# Mutating a nanobody against a DUF5678 protein

The target is a DUF5678 domain-containing protein from the Parcubacteria group.

Target sequence: MSEKFIGKNIKLSLEFDRYLSKHPDTFKKIPKGACVVITVKGDDAFNRQSKILVDKTRTKTRKCIEARKEGSRWILQPSAV

Starting nanobody, numbered sequentially along the chain: QVQLQESGGGLVQAGGSLRLSCAAAGRTDSLEFMGWFRQAPGKEREFVGTMILPDGETYYADSVKGRFIISRDNAKNTVYLQMNSLKPEDTAVYYCAAQNYIIRKGRGLFYWGQGTQVTVSS

The two are predicted to dock like this:
């Protein structure tokens, strides 16, 4: 994986954590123990690598959610992987 | 949950070396990254480097490449930061950070240690 991908993934994951702390109603909708995949609208290369990273890390079958950044907003939706 | 404990900080002369340790305890089987950030007074916390835990690959900020080395003890979920050729501008509180791909018990994706001070004198 490239340095550019790793840096962006870390930055976005920190942004998502901050978003959840400010939006407790959204946080409540995430099932406990859910796998989270960070993605960005319009950045297919990043999104592909993000999914590969989570898949490499998984040790159990889990239902995942996609946390997609769209501009300044975060959209949560089911993920295939 | 994951608990992180840093150790190894201190005072060192420019050109010297220090090794920081970060021990992870708790539910560590779902961590994606373990790595290091630092924060100097009056500055934003900045990325230093990380290890991708599934395969052990490491990545560094440009400012520390070639001088800092991240390694791990596979038996104990401990990562190290070997800091060589230290400069006064490396002075900061160093934080261990771990990223988890699983959200548990109202926690986000990142866990942080309490930080350890590194001071590099000229």
């Amino acid at each position: 994986m490239s340095e550019k991908f790793i840096g962006k993934n870390i930055k976005l994951s920190l942004e998502f954590d901050r978003y959840l702390s400010k939006h407790p109603d959204t946080f409540k909708k995430i099932p406990k123990g859910a796998c989270v995949v960070i993605t960005v609208k319009g950045d297919d290369a990043f999104n592909r690598q993000s999914k590969i990273l989570v898949d490499k890390t998984r040790t159990k079958t889990r239902k995942c959610i996609e946390a997609r950044k769209e501009g300044s907003r975060w959209i949560l939706q089911p993920s295939a992987v | 949950q994951v608990q992180l404990q840093e150790s190894g900080g201190g005072l060192v002369q420019a050109g010297g070396s220090l090794r920081l340790s970060c021990a992870a305890a708790g539910r560590t089987d779902s961590l994606e990254f373990m790595g290091w950030f630092r924060q100097a007074p009056g500055k934003e916390r900045e990325f230093v480097g990380t290890m991708i835990l599934p395969d052990g690959e490491t990545y560094y900020a440009d400012s520390v490449k070639g001088r800092f080395i991240i390694s791990r003890d596979n038996a104990k979920n401990t990562v190290y930061l070997q800091m060589n050729s230290l400069k006064p501008e490396d002075t900061a509180v160093y934080y261990c950070a771990a990223q988890n791909y699983i959200i548990r018990k109202g926690r986000g994706l990142f866990y942080w240690g309490q930080g350890t001070q590194v001071t590099v004198s000229s």

All structures and binding effects described here are computed rather than measured.

## 1. G106W

G106W, in the nanobody's CDR3 loop, is predicted to bind more weakly than the starting sequence. The glycine only grazes target F27, and the far larger tryptophan does no more. Elsewhere, binder P54 loses contact with target K56, binder I102 with target R62, and binder Y101 gives up its hydrogen bond to the backbone of target T59. The added bulk may disturb the loop without finding a surface to rest on.

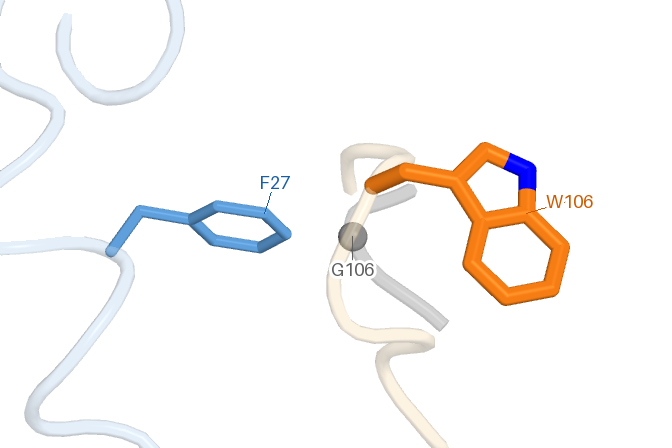
G106W beside target F27, with the old side chain in gray, the new one in orange and the target residue in blue. These views use one predicted model apiece and draw its polar contacts as dashes; the discussion ignores those that don't recur across predictions.

## 2. R104Q

With R104Q, also in CDR3, predicted affinity is essentially unchanged. The arginine sits near another positive charge, target R62, while the neutral glutamine just brushes target F27. Removing a possible repulsion brings no clear benefit, perhaps because these long, flexible side chains can already avoid each other. The parent sequence keeps R104.

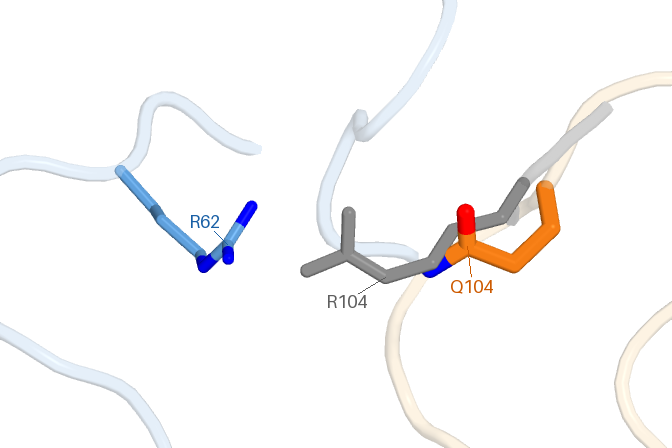
R104Q near target R62.

## 3. F33P/F110L

The double mutant F33P/F110L, which alters CDR1 and CDR3, comes out behind in the prediction. In the parent sequence, F33 lies against target I6, N9, I10 and L53. Binder F110 covers target I10, S13 and L14, and its backbone hydrogen-bonds to target D17.

The mutant cannot be placed reliably on the target, so its contacts are unknown. Taking both aromatic rings off a largely hydrophobic surface is a plausible cause, but the blame cannot be divided between the mutations.

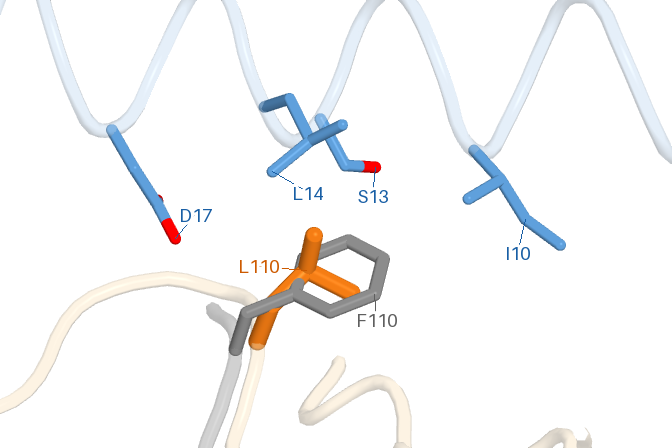
F110L with target I10, S13, L14 and D17.

## 4. G108Y/F110Y

Predicted affinity is lower for G108Y/F110Y, which puts two tyrosines into CDR3. Binder G108 originally makes only glancing contact with target D17 and F27, while F110 sits against the target helix carrying I10 and L14. This mutant also has no dependable modelled pose. Either a large ring in place of glycine or an extra hydroxyl at position 110 could be hard to accommodate.

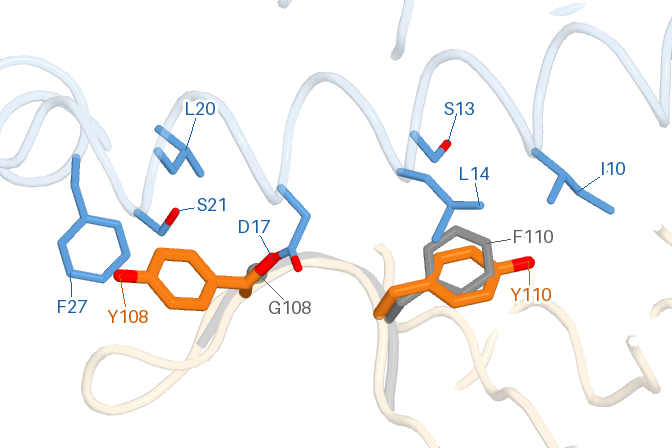
G108Y/F110Y with target I10, S13, L14, D17, L20, S21 and F27.

## 5. F110G

On its own, F110G is predicted to destabilize the complex. Glycine keeps only faint contact with target L14 and D17, losing both the ring's packing and the backbone hydrogen bond. Binder F37 also parts from target L14, and a new salt bridge between binder E57 and target K56 does not make up the difference. This mutant isolates position 110 and suggests that the phenylalanine helps seat the nanobody on the helix.

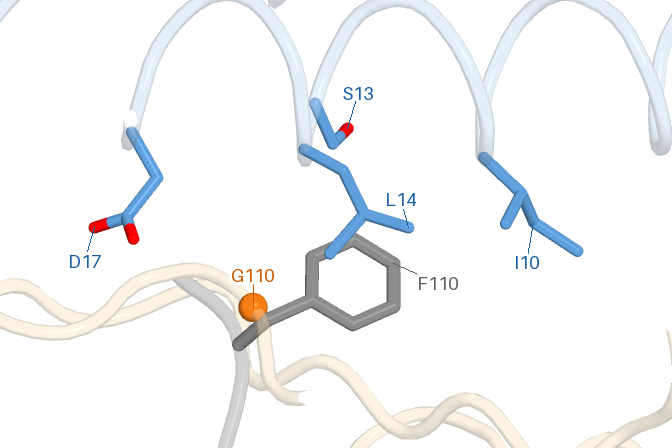
F110G with target I10, S13, L14 and D17.

## 6. E32D

The CDR1 mutant E32D is predicted to bind more tightly. Glutamate rests against target L53 and T57. Aspartate, one methylene shorter, keeps the T57 contact and forms a hydrogen bond to the backbone of target R58. Since the charge is the same, the benefit probably comes from geometry.

Other contacts shift too. Binder Y101 gains a hydrogen bond to target N9 and binder E57 a salt bridge with target K56, while binder F33 and I52 loosen from target I6. E32D joins the parent sequence.

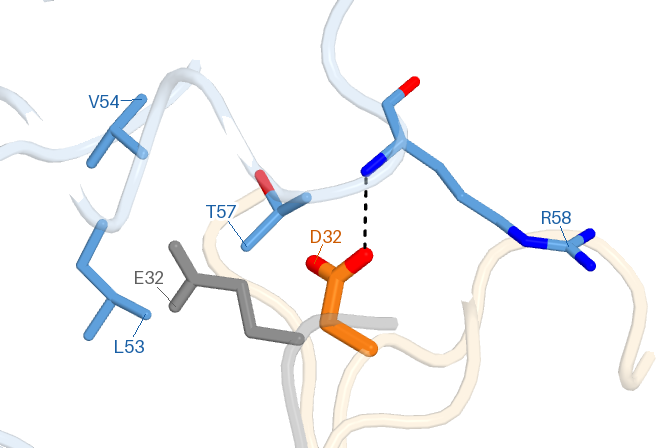
E32D with target L53, V54, T57 and R58.

## 7. Y59P/G108R

Y59P/G108R, spanning CDR2 and CDR3, is inferior by the score. Binder Y59 lies across target M1, S2, E3 and I6, whereas proline scarcely reaches M1 and I6. The new R108 forms a salt bridge with target D17, but the nanobody shifts, and its F47 and T50 lose contact with target I10. An attractive charge pair does not guarantee a better complex, though the separate effects of these mutations remain unknown.

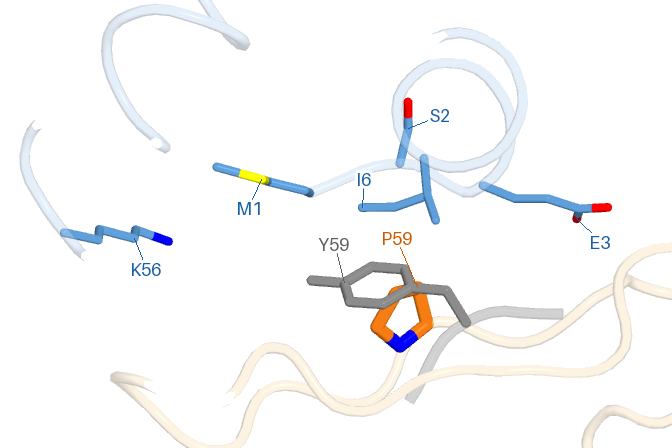
Y59P with target M1, S2, E3, I6 and K56.

## 8. R107H

R107H in CDR3 comes out level with the parent sequence in the prediction. Arginine and histidine both merely skim target F27, which suggests that neither side chain contributes much. Some contacts disappear elsewhere, including the hydrogen bond from binder D32 to target R58, without an evident cost. The mutation is not kept.

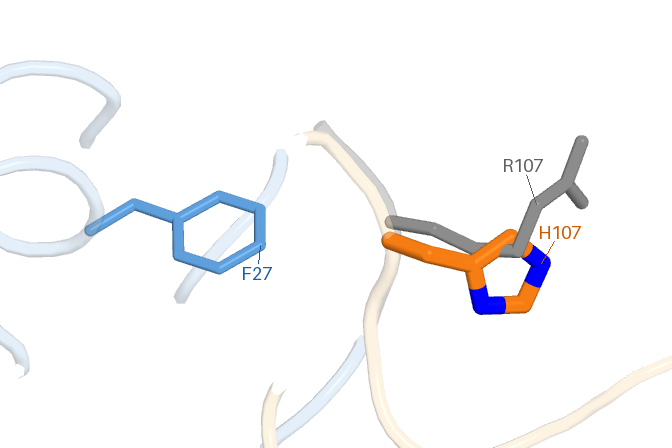
R107H beside target F27.

## 9. T50I

Weaker binding is predicted for T50I in CDR2. Threonine contacts target I10, and isoleucine reaches both I6 and I10, an apparently good hydrophobic match. Binder L109 also gains contact with target D17 and V36. Against that, binder Y59 loses target M1, and binder D32 its bond to target R58. That bond also vanishes with R107H at no cost, so the contacts do not clearly explain this result.

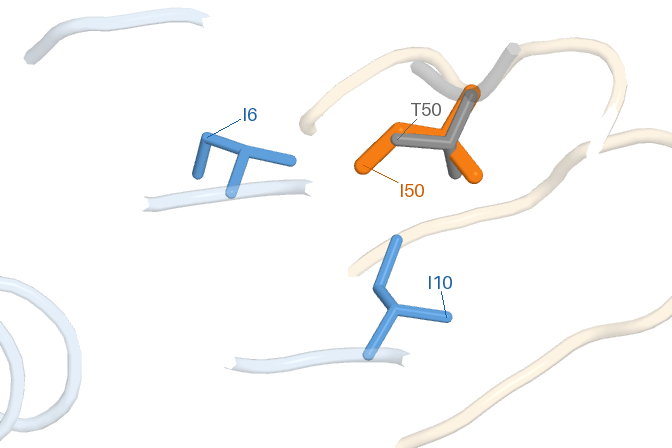
T50I with target I6 and I10.

## 10. S30D/I52L

S30D/I52L, in CDR1 and CDR2, is predicted to bind far more tightly. Position 30 stays at the fringe of target R58 whether it holds serine or aspartate. The visible change is at position 52: isoleucine is only loosely in touch with target I6, L53 and K56, while leucine settles against L53 and K56. Binder F33 also regains target I6, although binder E57 loses its salt bridge with target K56.

Leucine branches farther from the backbone than isoleucine, which may fit it better to target L53 and the hydrocarbon stem of K56. Neither mutation is tested alone, so the gain belongs to the pair, and both are carried forward.

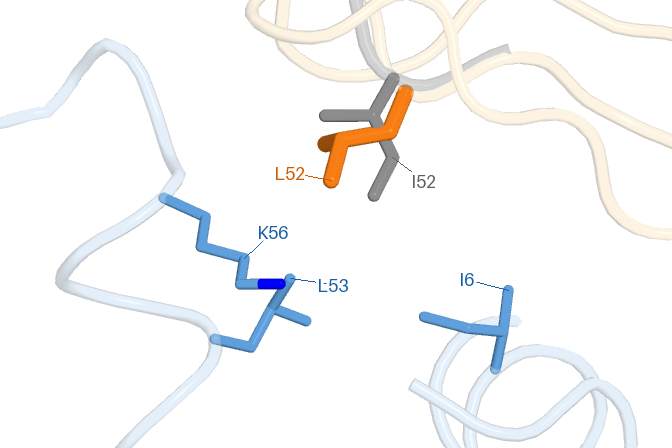
I52L with target I6, L53 and K56.

## 11. L31K

L31K in CDR1 lowers predicted affinity. Leucine has a marginal contact with target R58, and lysine finds no lasting partner. Binder F33 loses target I10, although other contacts appear, including a salt bridge from binder D55 to target K56. A positive charge may be unwelcome near target R58, but the contacts leave the cause uncertain.

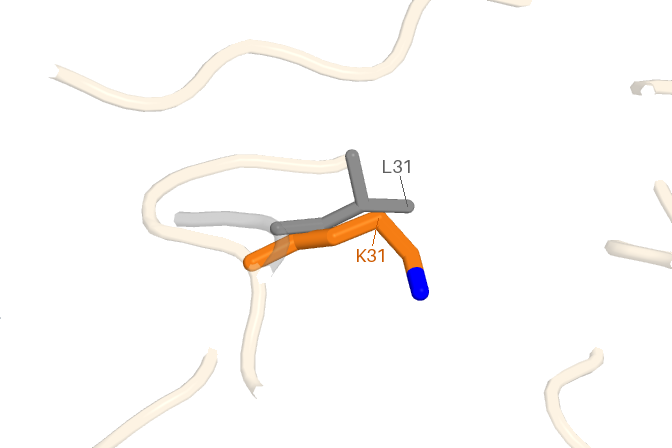
L31K, with no target residue close enough to be drawn.

## 12. R107H

On the updated parent sequence, R107H makes no appreciable difference to predicted binding. Either residue again makes only slight contact with target F27, and this time the other contacts hold. The position seems to tolerate the swap in both backgrounds, and R107 stays.

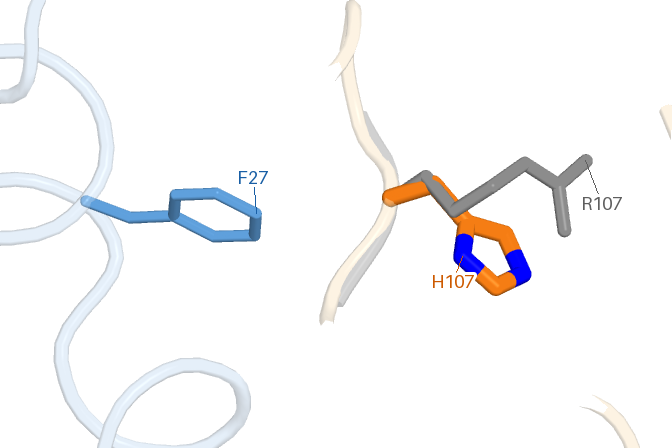
R107H next to target F27.

## 13. Y59T

The CDR2 mutant Y59T comes out far behind in the prediction. Threonine keeps contact with target I6 and hydrogen-bonds to the backbone of target M1, but it lacks tyrosine's broad coverage of M1, S2 and E3. Binder Y60 loses its backbone hydrogen bond to target E3, and binder F33 and T50 both leave target I10, with F33 now meeting target M1. The tyrosine ring appears to keep the target's N-terminal segment aligned with the rest of the interface.

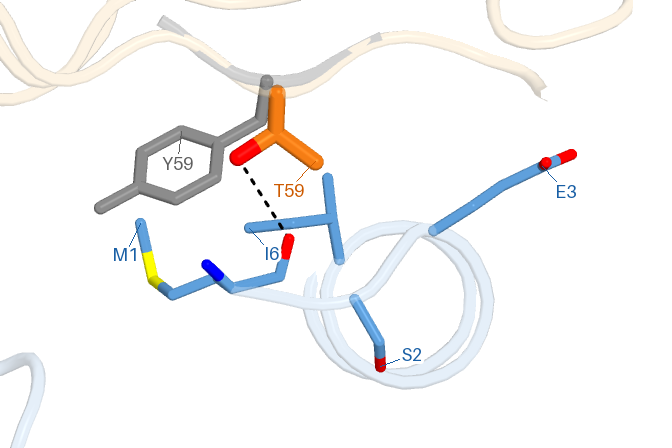
Y59T with target M1, S2, E3 and I6, the old binder laid onto the new pose.

## 14. F33W

F33W in CDR1 is predicted to destabilize the complex severely. Phenylalanine touches I6 and I10 on one target helix and L53 on another, while tryptophan retains only I10. Although both side chains are aromatic, the larger indole probably cannot fit between the helices in the same way. A salt bridge gained between binder D55 and target K56 does not rescue it.

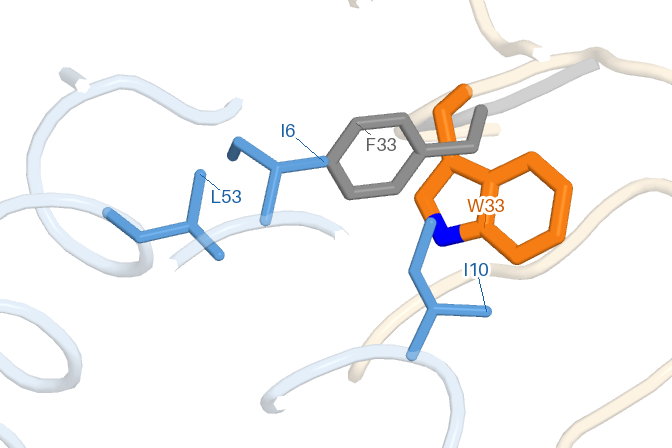
F33W with target I6, I10 and L53.

## 15. T58P

Predicted affinity holds steady with T58P in CDR2. Threonine and proline each make only a passing contact with target E3, and no other contacts change. Unlike its neighbor Y59, this residue seems peripheral to the interface. The parent sequence keeps T58.

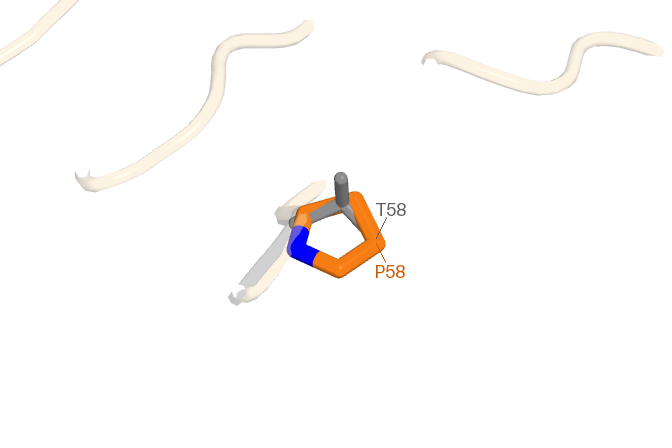
T58P, with no target residue near enough to be shown.

## 16. N100S/Y101F

The CDR3 pair N100S/Y101F roughly ties with the parent sequence by the score. Position 100 has no persistent target contact in either form. At position 101, removing the hydroxyl costs the hydrogen bond to target N9, while the ring extends its contact from target L53 to V54 and T57. The backbone hydrogen bond with target V36 survives. Extra packing may offset the lost polar contact, and neither mutation is adopted.

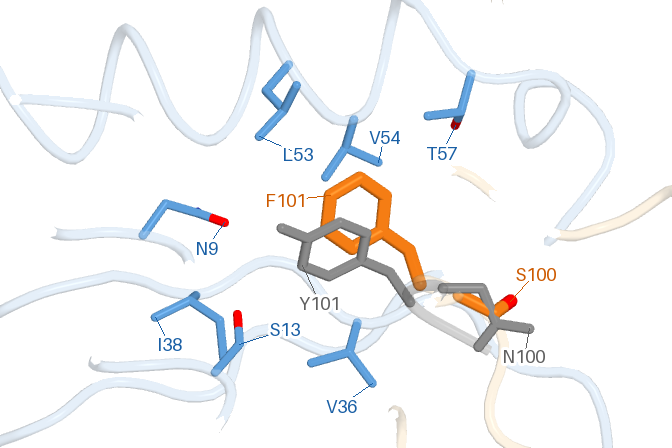
N100S/Y101F with target N9, S13, V36, I38, L53, V54 and T57.

## 17. Q99L

Q99L, at the start of CDR3, is predicted to stabilize the complex. Glutamine hydrogen-bonds to target N9 and S13 in the starting design, but in the current parent sequence it only grazes I10 and S13. Leucine fits against target S13, and binder L109 gains contact with target V36. A nonpolar side chain may suit this spot better than an amide that no longer bonds to the target. Q99L enters the parent sequence.

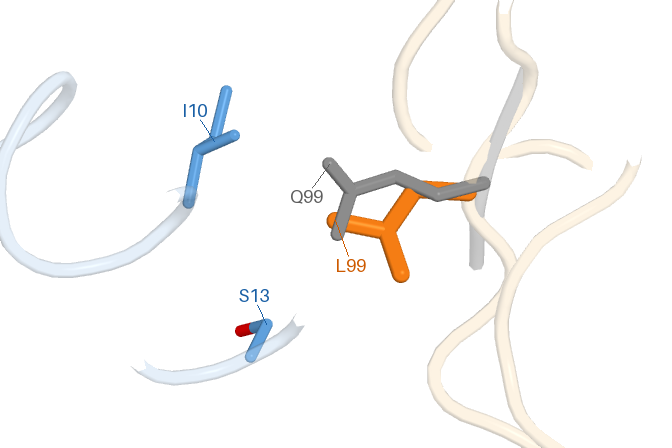
Q99L with target I10 and S13.

## 18. D29A/Y59M

D29A/Y59M, in CDR1 and CDR2, is predicted to bind more weakly. The backbone of binder D29 hydrogen-bonds to target R58, and with alanine only a faint contact remains. Methionine at position 59 keeps target E3 and I6 but trades S2 for G7. Binder Y60 loses its backbone bond to target E3, while binder E57 gains contact with target M1. The result fits a preference for tyrosine at position 59, though D29A could also be responsible, and neither mutation is kept.

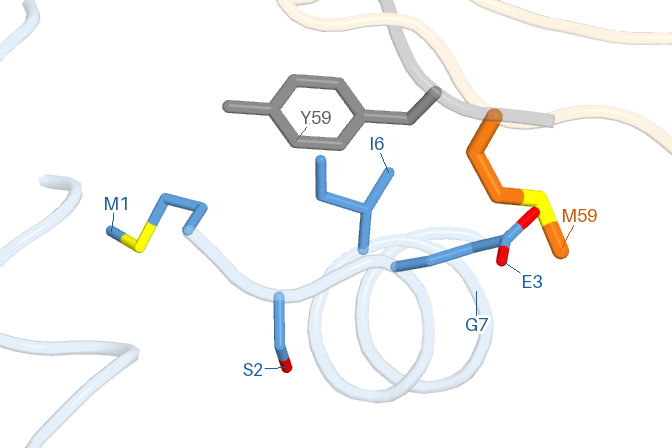
Y59M with target M1, S2, E3, I6 and G7.

## The final design

The best design carries S30D/E32D/I52L/Q99L. It is predicted to bind far more tightly than the starting nanobody, and its interface is modelled with confidence.

Final sequence: QVQLQESGGGLVQAGGSLRLSCAAAGRTDDLDFMGWFRQAPGKEREFVGTMLLPDGETYYADSVKGRFIISRDNAKNTVYLQMNSLKPEDTAVYYCAALNYIIRKGRGLFYWGQGTQVTVSS

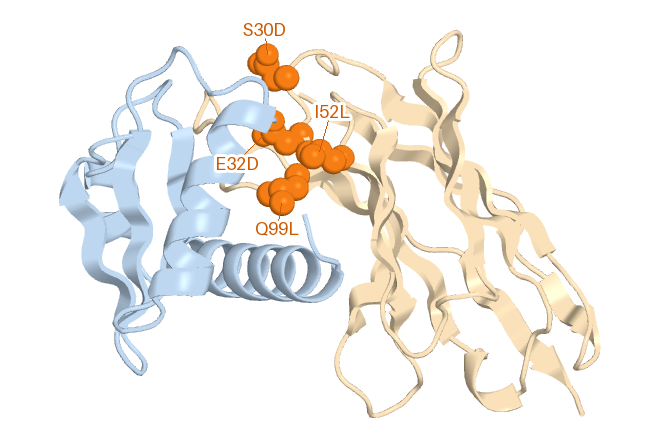
The whole final complex, with the target in pale blue, the binder in pale orange and the side chains that differ from the start as orange spheres.

## What this target wants from a binder

The predictions favor closely fitted hydrophobic side chains against target I6, I10, S13, L14 and L53. On the binder, that means phenylalanine at positions 33 and 110 and leucine at 99, supported by framework residues F37, F47 and W112. Tyrosine is favored at 59, where it covers the target's N-terminus.

Along target L53 to R58, the predictions favor the shorter acid at binder position 32, and L52 together with D30. In CDR3, binder Y101 and I103 form backbone hydrogen bonds with target V36, G33 and A34, so the loop's shape is probably worth preserving. The swaps tried at binder positions 58, 104 and 107 make little predicted difference.

The predictions argue against shrinking binder Y59 or F110, placing tryptophan at 33 or 106, putting lysine at 31, or replacing T50 with isoleucine. Added bulk or hydrophobicity alone is not enough: the modelled gains come from modest changes in side-chain length, branching and polarity around aromatic residues that stay in place.